User: The target is an MmcQ/YjbR family DNA-binding protein from Bacillota.

Target sequence: MTSADWIKEAIQEKAGVEMDFKLEWDAFRFLLFHKMFAMLGYNKEREPILTLKLPPEEGAWYREEYDFITEGYYMNKVHWISIRYEETDQQLLAELMDKSYEHFLRTLTKKQQQQIYELQHGK

Starting minibinder: SREEIERRRERIVDAIDEFIDEYIENPEPYDAWDIFMEIRRRNPALAREIISLGRILNGVEEEYDEEEVDDYFYQDVMPRVQRRRRRRRRRRQ

Predicted complex (target, then binder):
């Protein structure tokens, strides 16, 4: 199983996540309530990247700490980071995917957050 | 109305396509963030139209961060611009 396959499986296991493929970007998108929070594709140099939405201060910290984490490719550079995920392990990737998902959940309406909670707890 | 929203979207796509022709020498592949920042600088009226439509599509009557509206730009508008420019390149050949 490739790192890309594992990433797709891990993100899709999160409640409410939908995945589609965006031909224009040559990338998979991951959405909650039709809004994208993660993208799995390639940068300009064709390196495989995972691009995630995070709070700006957390994103800045990760970019400073790791050479393989950069400003979000294509996307808003304040709110997105890109990870060359073949250069790191599943533990860090899982941590970042969790942070991104939980951050994005808090930006949804209270009704949407309740719907996700119900999916997580047995419906 | 839905028809009006589609017309506004198409006008924005056309305007961005023309903006790229005028100001961006080697646009492909381009970083959509850099394009939006140039639009804000050189054609602030177009930037405001993009933001305005994003507010309508997100159903926001409250003021919200300009960067929240930018997701519409990246996820919908720019892919349409890219498709349009790809079609024009084929016709010119």
């Amino acid at each position: 199983m490739t790192s890309a396959d594992w990433i797709k499986e891990a993100i899709q296991e999160k409640a409410g996540v939908e995945m589609d493929f965006k031909l224009e970007w040559d990338a998979f998108r991951f959405l909650l309530f039709h809004k994208m929070f993660a993208m799995l594709g390639y940068n300009k140099e064709r390196e495989p990247i995972l691009t995630l939405k995070l709070p700006p201060e957390e994103g800045a910290w990760y970019r400073e700490e790791y050479d393989f984490i950069t400003e979000g490719y294509y996307m808003n550079k304040v709110h997105w980071i890109s990870i060359r995920y073949e250069e790191t392990d599943q533990q860090l990737l899982a941590e970042l995917m969790d942070k991104s998902y939980e951050h994005f959940l808090r930006t949804l309406t209270k009704k949407q957050q309740q719907q996700i909670y119900e999916l997580q707890h047995g419906k | 109305s839905r028809e009006e929203i589609e017309r506004r979207r198409e006008r924005i796509v056309d305007a961005i396509d023309e903006f790229i022709d005028e100001y961006i020498e080697n646009p492909e592949p381009y970083d959509a963030w850099d394009i939006f920042m140039e639009i804000r600088r050189r054609n602030p009226a177009l930037a405001r139209e993009i933001i305005s439509l994003g507010r309508i599509l997100n159903g926001v009557e409250e003021e919200y961060d300009e960067e929240e509206v930018d997701d519409y730009f990246y996820q919908d508008v720019m892919p349409r611009v890219q498709r349009r420019r790809r079609r024009r390149r084929r016709r010119r050949q």

All structures and binding changes here are a computational model's predictions, not measurements.

The first step is D31S+R86T. What happens?

Model: Binder Asp31 rests against target Tyr74, hydrogen-bonds to its backbone and forms a salt bridge with target Lys77, while binder Arg86 only grazes target Glu24. Predicted binding is reduced, and no reliable pose emerges. Serine cannot make that salt bridge, a plausible cause, though the substitutions are not tested separately.

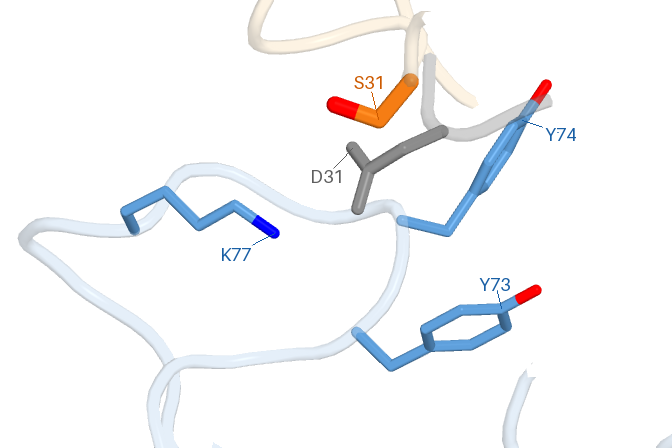
D31S beside target Tyr73, Tyr74 and Lys77, with the old side chain gray, the new one orange and target residues blue. Dashes in these pictures mark polar contacts in a single prediction; the discussion ignores those that don't recur across predictions.

User: What about W33Y+D70Y?

Model: Binder Trp33 pairs backbones with target Tyr74 and lies against target Asn76 and Lys77. Binder Asp70 has no lasting contact. This variant is less likely to bind, by the model. Its placement is uncertain, so the contacts cannot show which tyrosine is responsible.

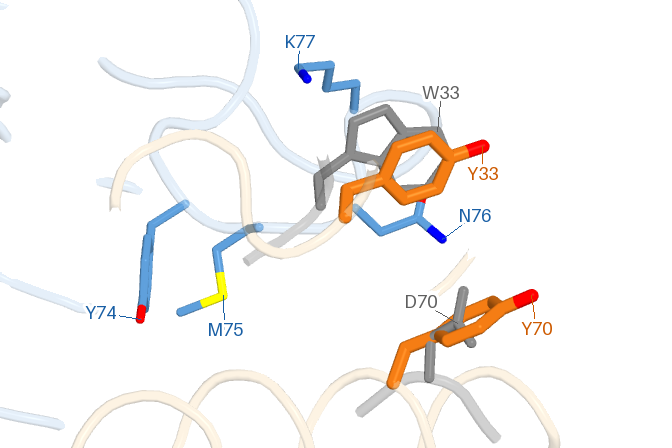
W33Y+D70Y, with target Tyr74, Met75, Asn76 and Lys77.

User: And D31Y+A32Y+W33L?

Model: Binder Asp31, Ala32 and Trp33 all touch target Tyr74, with Asp31 and Trp33 also reaching target Lys77. A weaker binder is expected, and it has no dependable pose. Removing the acid and adding bulky rings may spoil the fit of this stretch.

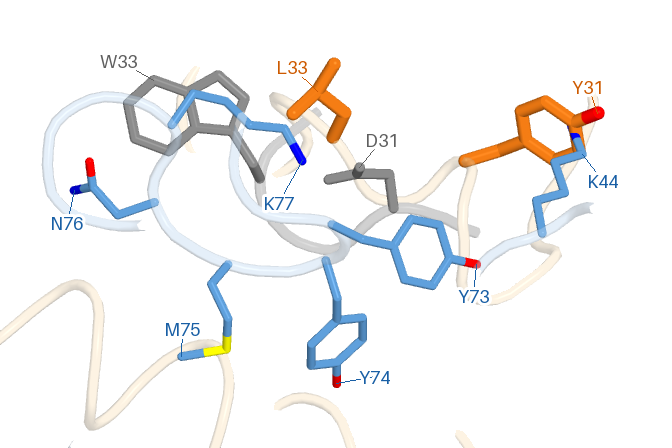
W33L and D31Y, overlaid on the earlier design's pose, with target Lys44 and Tyr73 through Lys77.

User: What does E67S do?

Model: Binder Glu67, in a loop, just brushes target Asn76. Predicted binding is essentially unchanged, so the start remains the best design so far. Serine brushes the same residue, suggesting a peripheral position. Elsewhere, binder Gln75 gains a hydrogen bond to target Arg29 and binder Arg86 a salt bridge with target Glu24, without evident benefit.

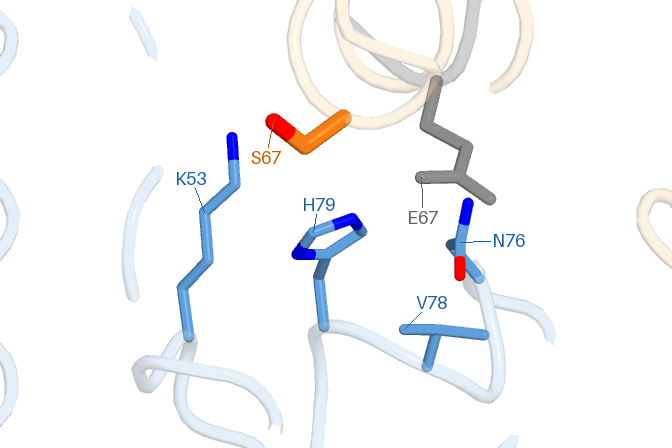
E67S, with target Lys53, Asn76, Val78 and His79.

User: How does A32V+R83K fare?

Model: Binder Ala32 sits against target Tyr74, and binder Arg83 forms a salt bridge with target Glu24. The model finds this variant less likely to bind and cannot place it reliably. Branched valine may crowd the tyrosine, or lysine may pair less well with the glutamate.

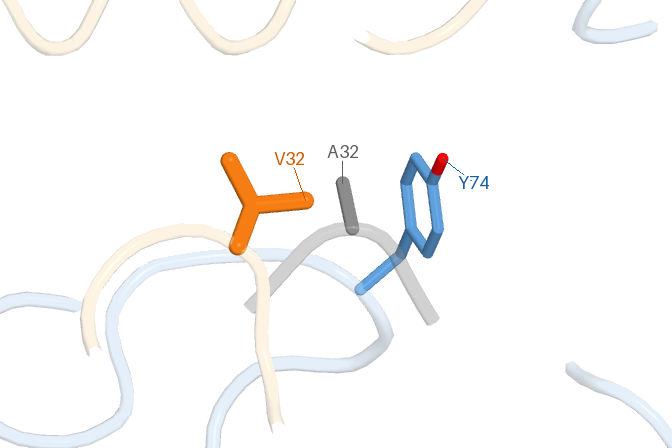
A32V beside target Tyr74.

User: What about P29V+Y74F?

Model: Binder Pro29 leans on target Lys44, and the binder's own Tyr74 contacts target Tyr74, Met75 and Asn76. Predicted binding is reduced, with no trustworthy pose. Losing either proline's rigidity or tyrosine's hydroxyl could matter.

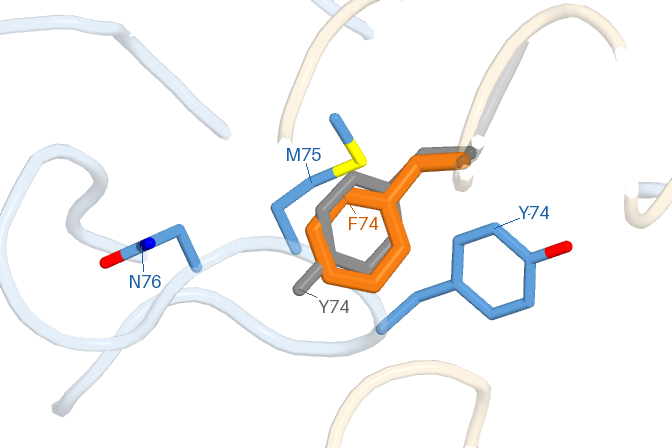
Y74F on the binder, with target Tyr74, Met75 and Asn76.

User: And D34E?

Model: Binder Asp34, in the second helix, makes no persistent target contact. Predicted binding is improved, making this the best design so far. Glu34 has no persistent contact either, although binder Gln82 gains a hydrogen bond to target Tyr74. The effect may be indirect, since glutamate generally suits helices better than aspartate.

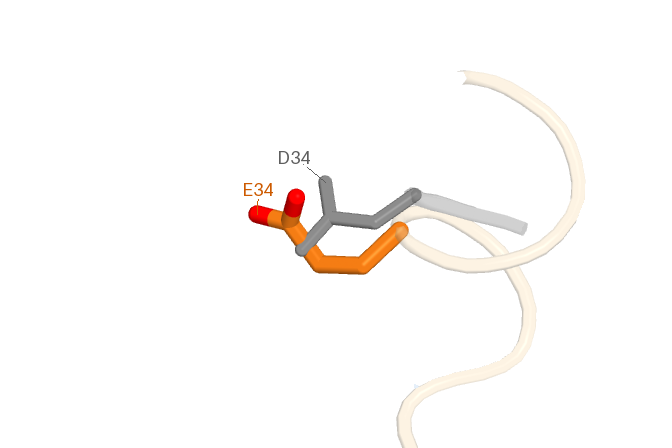
D34E, with no target residue close enough to draw.

User: What happens with W33Y+Q75L+P79I?

Model: Binder Trp33 pairs backbones with target Tyr74 and touches target Asn76 and Lys77. In the fourth helix, binder Gln75 meets target Trp25 and Met36, and binder Pro79 meets target Lys22, Glu24 and Trp25. A much stronger binder is expected, and all three substitutions are carried forward.

The pose shifts. Binder Tyr33 lies along target Tyr74 through Lys77, hydrogen-bonding to Asn76. Binder Leu75 and Ile79 both press on target Trp25 and Tyr74, with Leu75 also reaching target Met75. Binder Glu28 gains a backbone hydrogen bond to target Lys44, binder Asp31 bonds to target Tyr74's backbone, and binder Glu34 reaches target Lys77. Binder Pro29 and Tyr74 lose packing contacts.

Nonpolar side chains probably cover this aromatic patch better, and removing proline may steady the helix. No substitution can be credited alone, and W33Y also appeared in a variant predicted to be weaker.

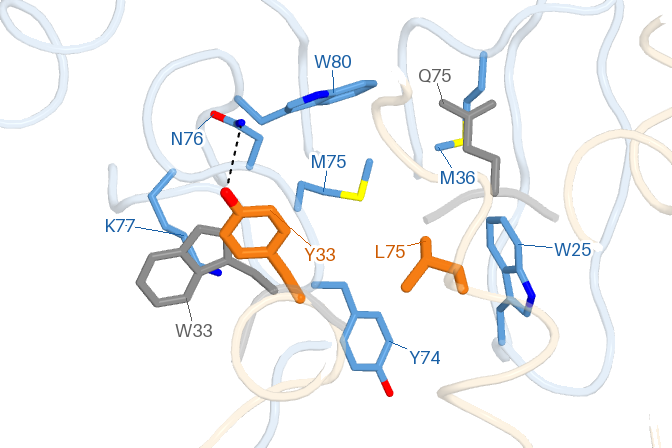
W33Y and Q75L, with target Trp25, Met36, Tyr74 through Lys77, and Trp80.

User: How about P29E+Q82E?

Model: In this pose, binder Pro29 only skims target Lys44, and binder Gln82 skims target Tyr74. The variant is more likely to bind, by the model, and becomes the best design so far. Glu29 stays marginal, whereas Glu82 rests on target Tyr74 and hydrogen-bonds to it. Carboxylates are good hydrogen-bond acceptors, so Q82E is the likelier contributor, though it is not isolated.

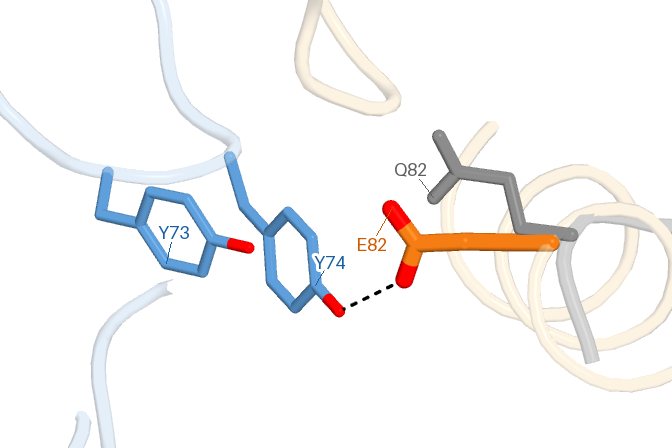
Q82E beside target Tyr73 and Tyr74.

User: What does N43D+A45R do?

Model: Neither binder Asn43, in a loop, nor binder Ala45, in the third helix, keeps contact with the target. Predicted binding stays about the same, and the pair is not kept. The new charges also find no partner, probably because they lie outside the interface.

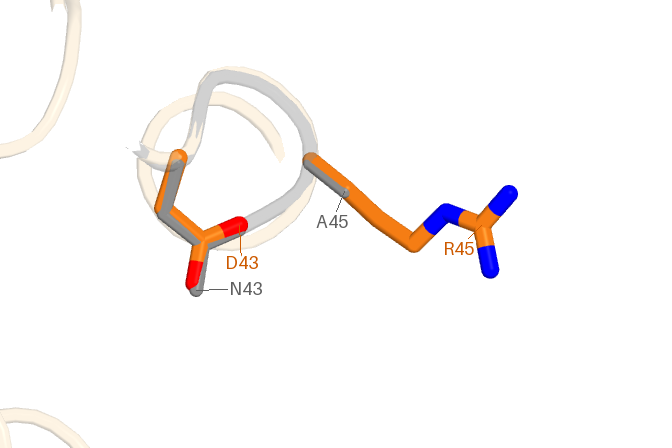
N43D+A45R, with no target residue near enough to draw.

User: And R2E+D76Q?

Model: Binder Arg2 has no regular target contact. Binder Asp76 forms a salt bridge with target Lys22 and both touches and hydrogen-bonds to target Trp25. Predicted binding is greatly reduced, and the pose becomes uncertain. Neutral glutamine cannot keep the salt bridge, which makes D76Q the main suspect.

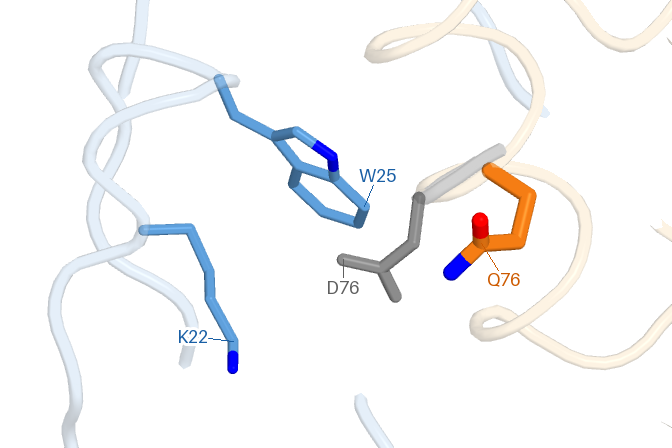
D76Q, with target Lys22 and Trp25.

User: What about A32S+E34K+D76P?

Model: Binder Ala32 touches target Tyr74, binder Glu34 touches target Lys77, and binder Asp76 holds target Lys22 and Trp25. This is expected to be a far weaker binder. Ser32 keeps its contact, but Lys34 hardly reaches target Lys77, perhaps through charge repulsion. Pro76 still touches target Trp25 but loses the salt bridge and hydrogen bond, and may distort the helix. Binder Tyr33 also loses its hydrogen bond to target Asn76.

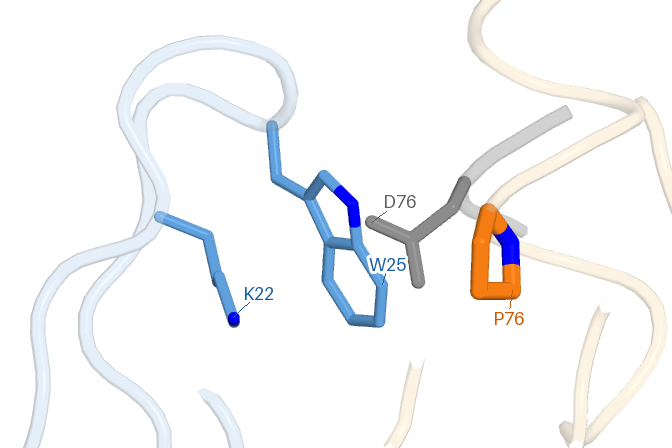
D76P, with target Lys22 and Trp25.

User: How does E34D+I79L+E82Q fare?

Model: Binder Glu34 meets target Lys77, binder Ile79 contacts target Glu24, Trp25 and Tyr74, and binder Glu82 bonds to target Tyr74. By the model, it is much less likely to bind. The shorter Asp34 scarcely reaches the lysine, Leu79 keeps the aromatic contacts but loses the glutamate, and Gln82 lets go of the tyrosine. Binder Asp76 also ends up near the like-charged target Glu24. These conservative changes may add up through small differences in reach, shape and charge.

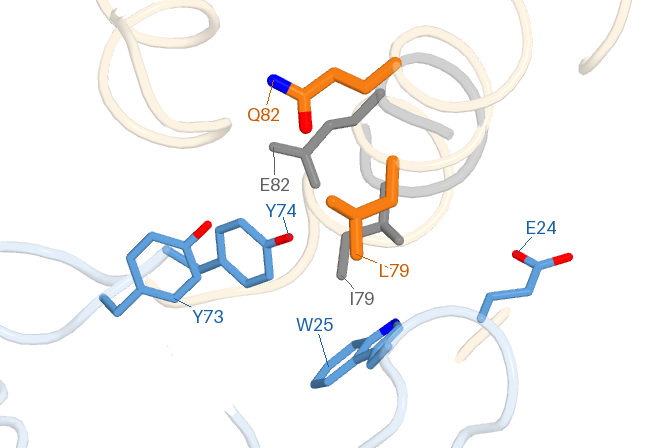
I79L and E82Q, with target Glu24, Trp25, Tyr73 and Tyr74.

User: What happens with R9H+Y74I+R83H?

Model: Binder Arg9 grazes target Glu24, binder Arg83 rests on it, and binder Tyr74 hydrogen-bonds to the backbone of target Tyr74. Predicted binding is reduced. His9 and Ile74 make no lasting contact, while His83 stays on target Glu24 and bonds to its backbone. Binder Arg80 loses its salt bridge to that glutamate, and binder Tyr33 slips off target Lys77. Losing the tyrosine's bond and positive charge near target Glu24 may both contribute.

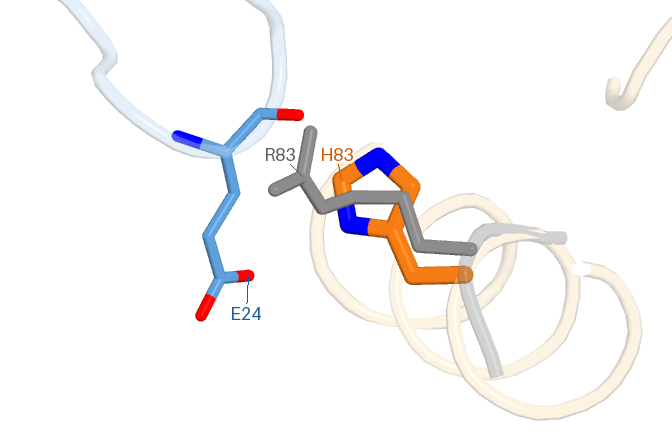
R83H beside target Glu24.

User: And L75E?

Model: Binder Leu75 nestles against target Trp25, Tyr74 and Met75. A much weaker binder is expected. Glu75 keeps the tryptophan contact and gains a salt bridge with target Arg29, but leaves the tyrosine and methionine. Binder Tyr33, Glu34 and Tyr72 lose contacts too. This lone substitution suggests that a salt bridge cannot replace nonpolar packing here.

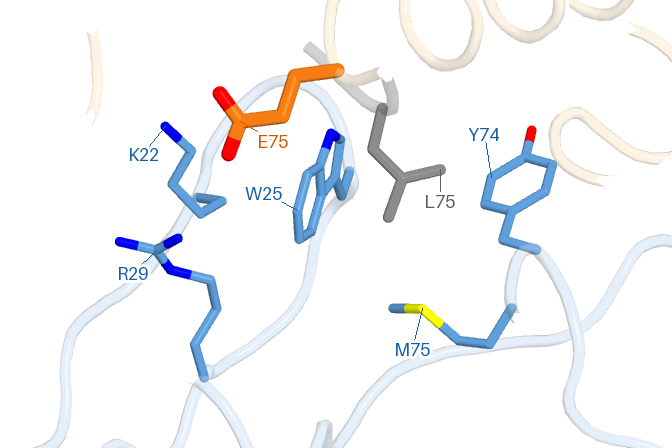
L75E, with target Lys22, Trp25, Arg29, Tyr74 and Met75.

User: What about R9K+E28M+Y72R?

Model: Binder Arg9 brushes target Glu24, and binder Glu28's backbone bonds to target Lys44. Binder Tyr72, in a loop, lies against target Lys35, Met36 and Met75 and hydrogen-bonds to Met36's backbone. Predicted binding is sharply reduced. Lys9 loses a marginal contact and Met28 keeps the backbone bond. Arg72 moves to target Trp25 and the backbone of target His34, so losing the ring between the methionines is the likeliest cause.

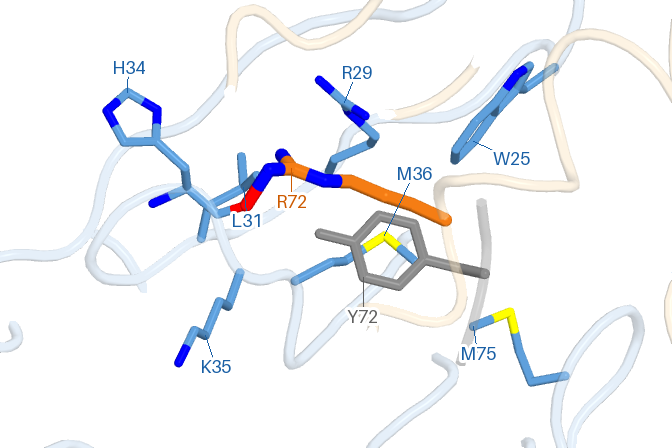
Y72R, with target Trp25, Arg29, Leu31, His34, Lys35, Met36 and Met75.

User: And D71Q+Y72R+E82R?

Model: Binder Asp71 has no stable contact in this pose, binder Tyr72 sits against target Lys35, Met36 and Met75, and binder Glu82 bonds to target Tyr74. The model makes this far less likely to bind and gives no reliable placement. The arginines remove an aromatic ring and a hydrogen-bond acceptor, and either loss could be responsible.

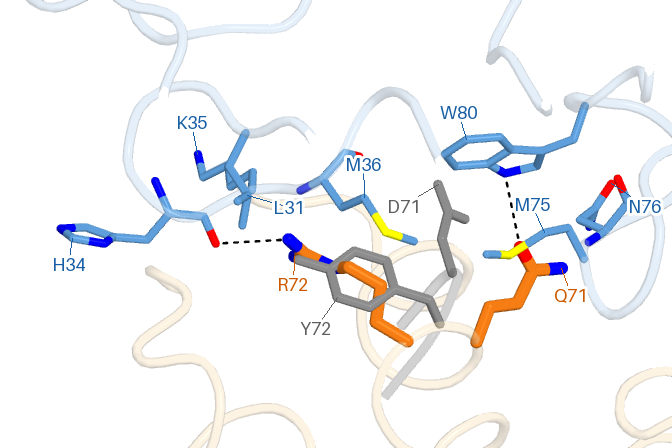
Y72R and D71Q, with target Leu31, His34, Lys35, Met36, Met75, Asn76 and Trp80.

User: Which design is best overall?

Model: It carries P29E+W33Y+D34E+Q75L+P79I+Q82E. Its interface is confidently modelled, and it is expected to be a much stronger binder than the start.

Final sequence: SREEIERRRERIVDAIDEFIDEYIENPEEYDAYEIFMEIRRRNPALAREIISLGRILNGVEEEYDEEEVDDYFYLDVMIRVERRRRRRRRRRQ

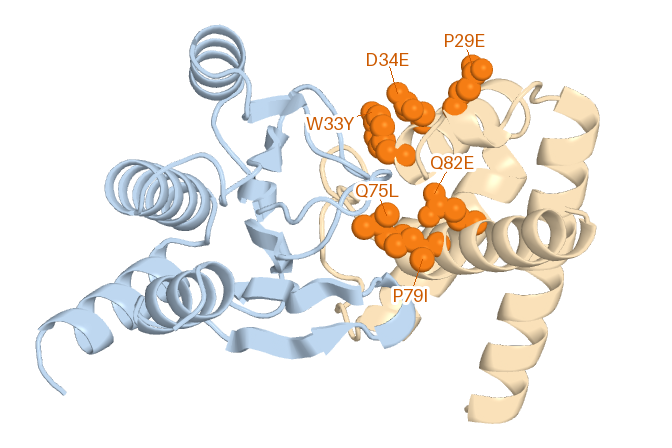
The whole final complex, with the target pale blue, the binder pale orange and side chains that differ from the start as orange spheres.

User: What does this target want from a binder?

Model: The predictions favor nonpolar cover for target Trp25, Tyr74 and Met75, supplied by binder Leu75 and Ile79. Aromatic residues flank this core: binder Tyr72 against target Met36 and Met75, and binder Tyr33 along target Tyr74 through Lys77. Small binder Ala32 fits beside target Tyr74, whose backbone bonds to binder Asp31 and Tyr74.

Around these, they favor acids at binder positions 31 and 34 near target Lys77, at 76 for target Lys22 and Trp25, and at 82 for target Tyr74, with binder Arg80 and Arg83 facing target Glu24. Binder positions 43, 45 and 67 appear tolerant.

The clearest thing to avoid is an acid at binder position 75. The predictions also disfavor arginine at 72 and removing the acids at 31, 76 or 82, though that evidence comes from combined substitutions.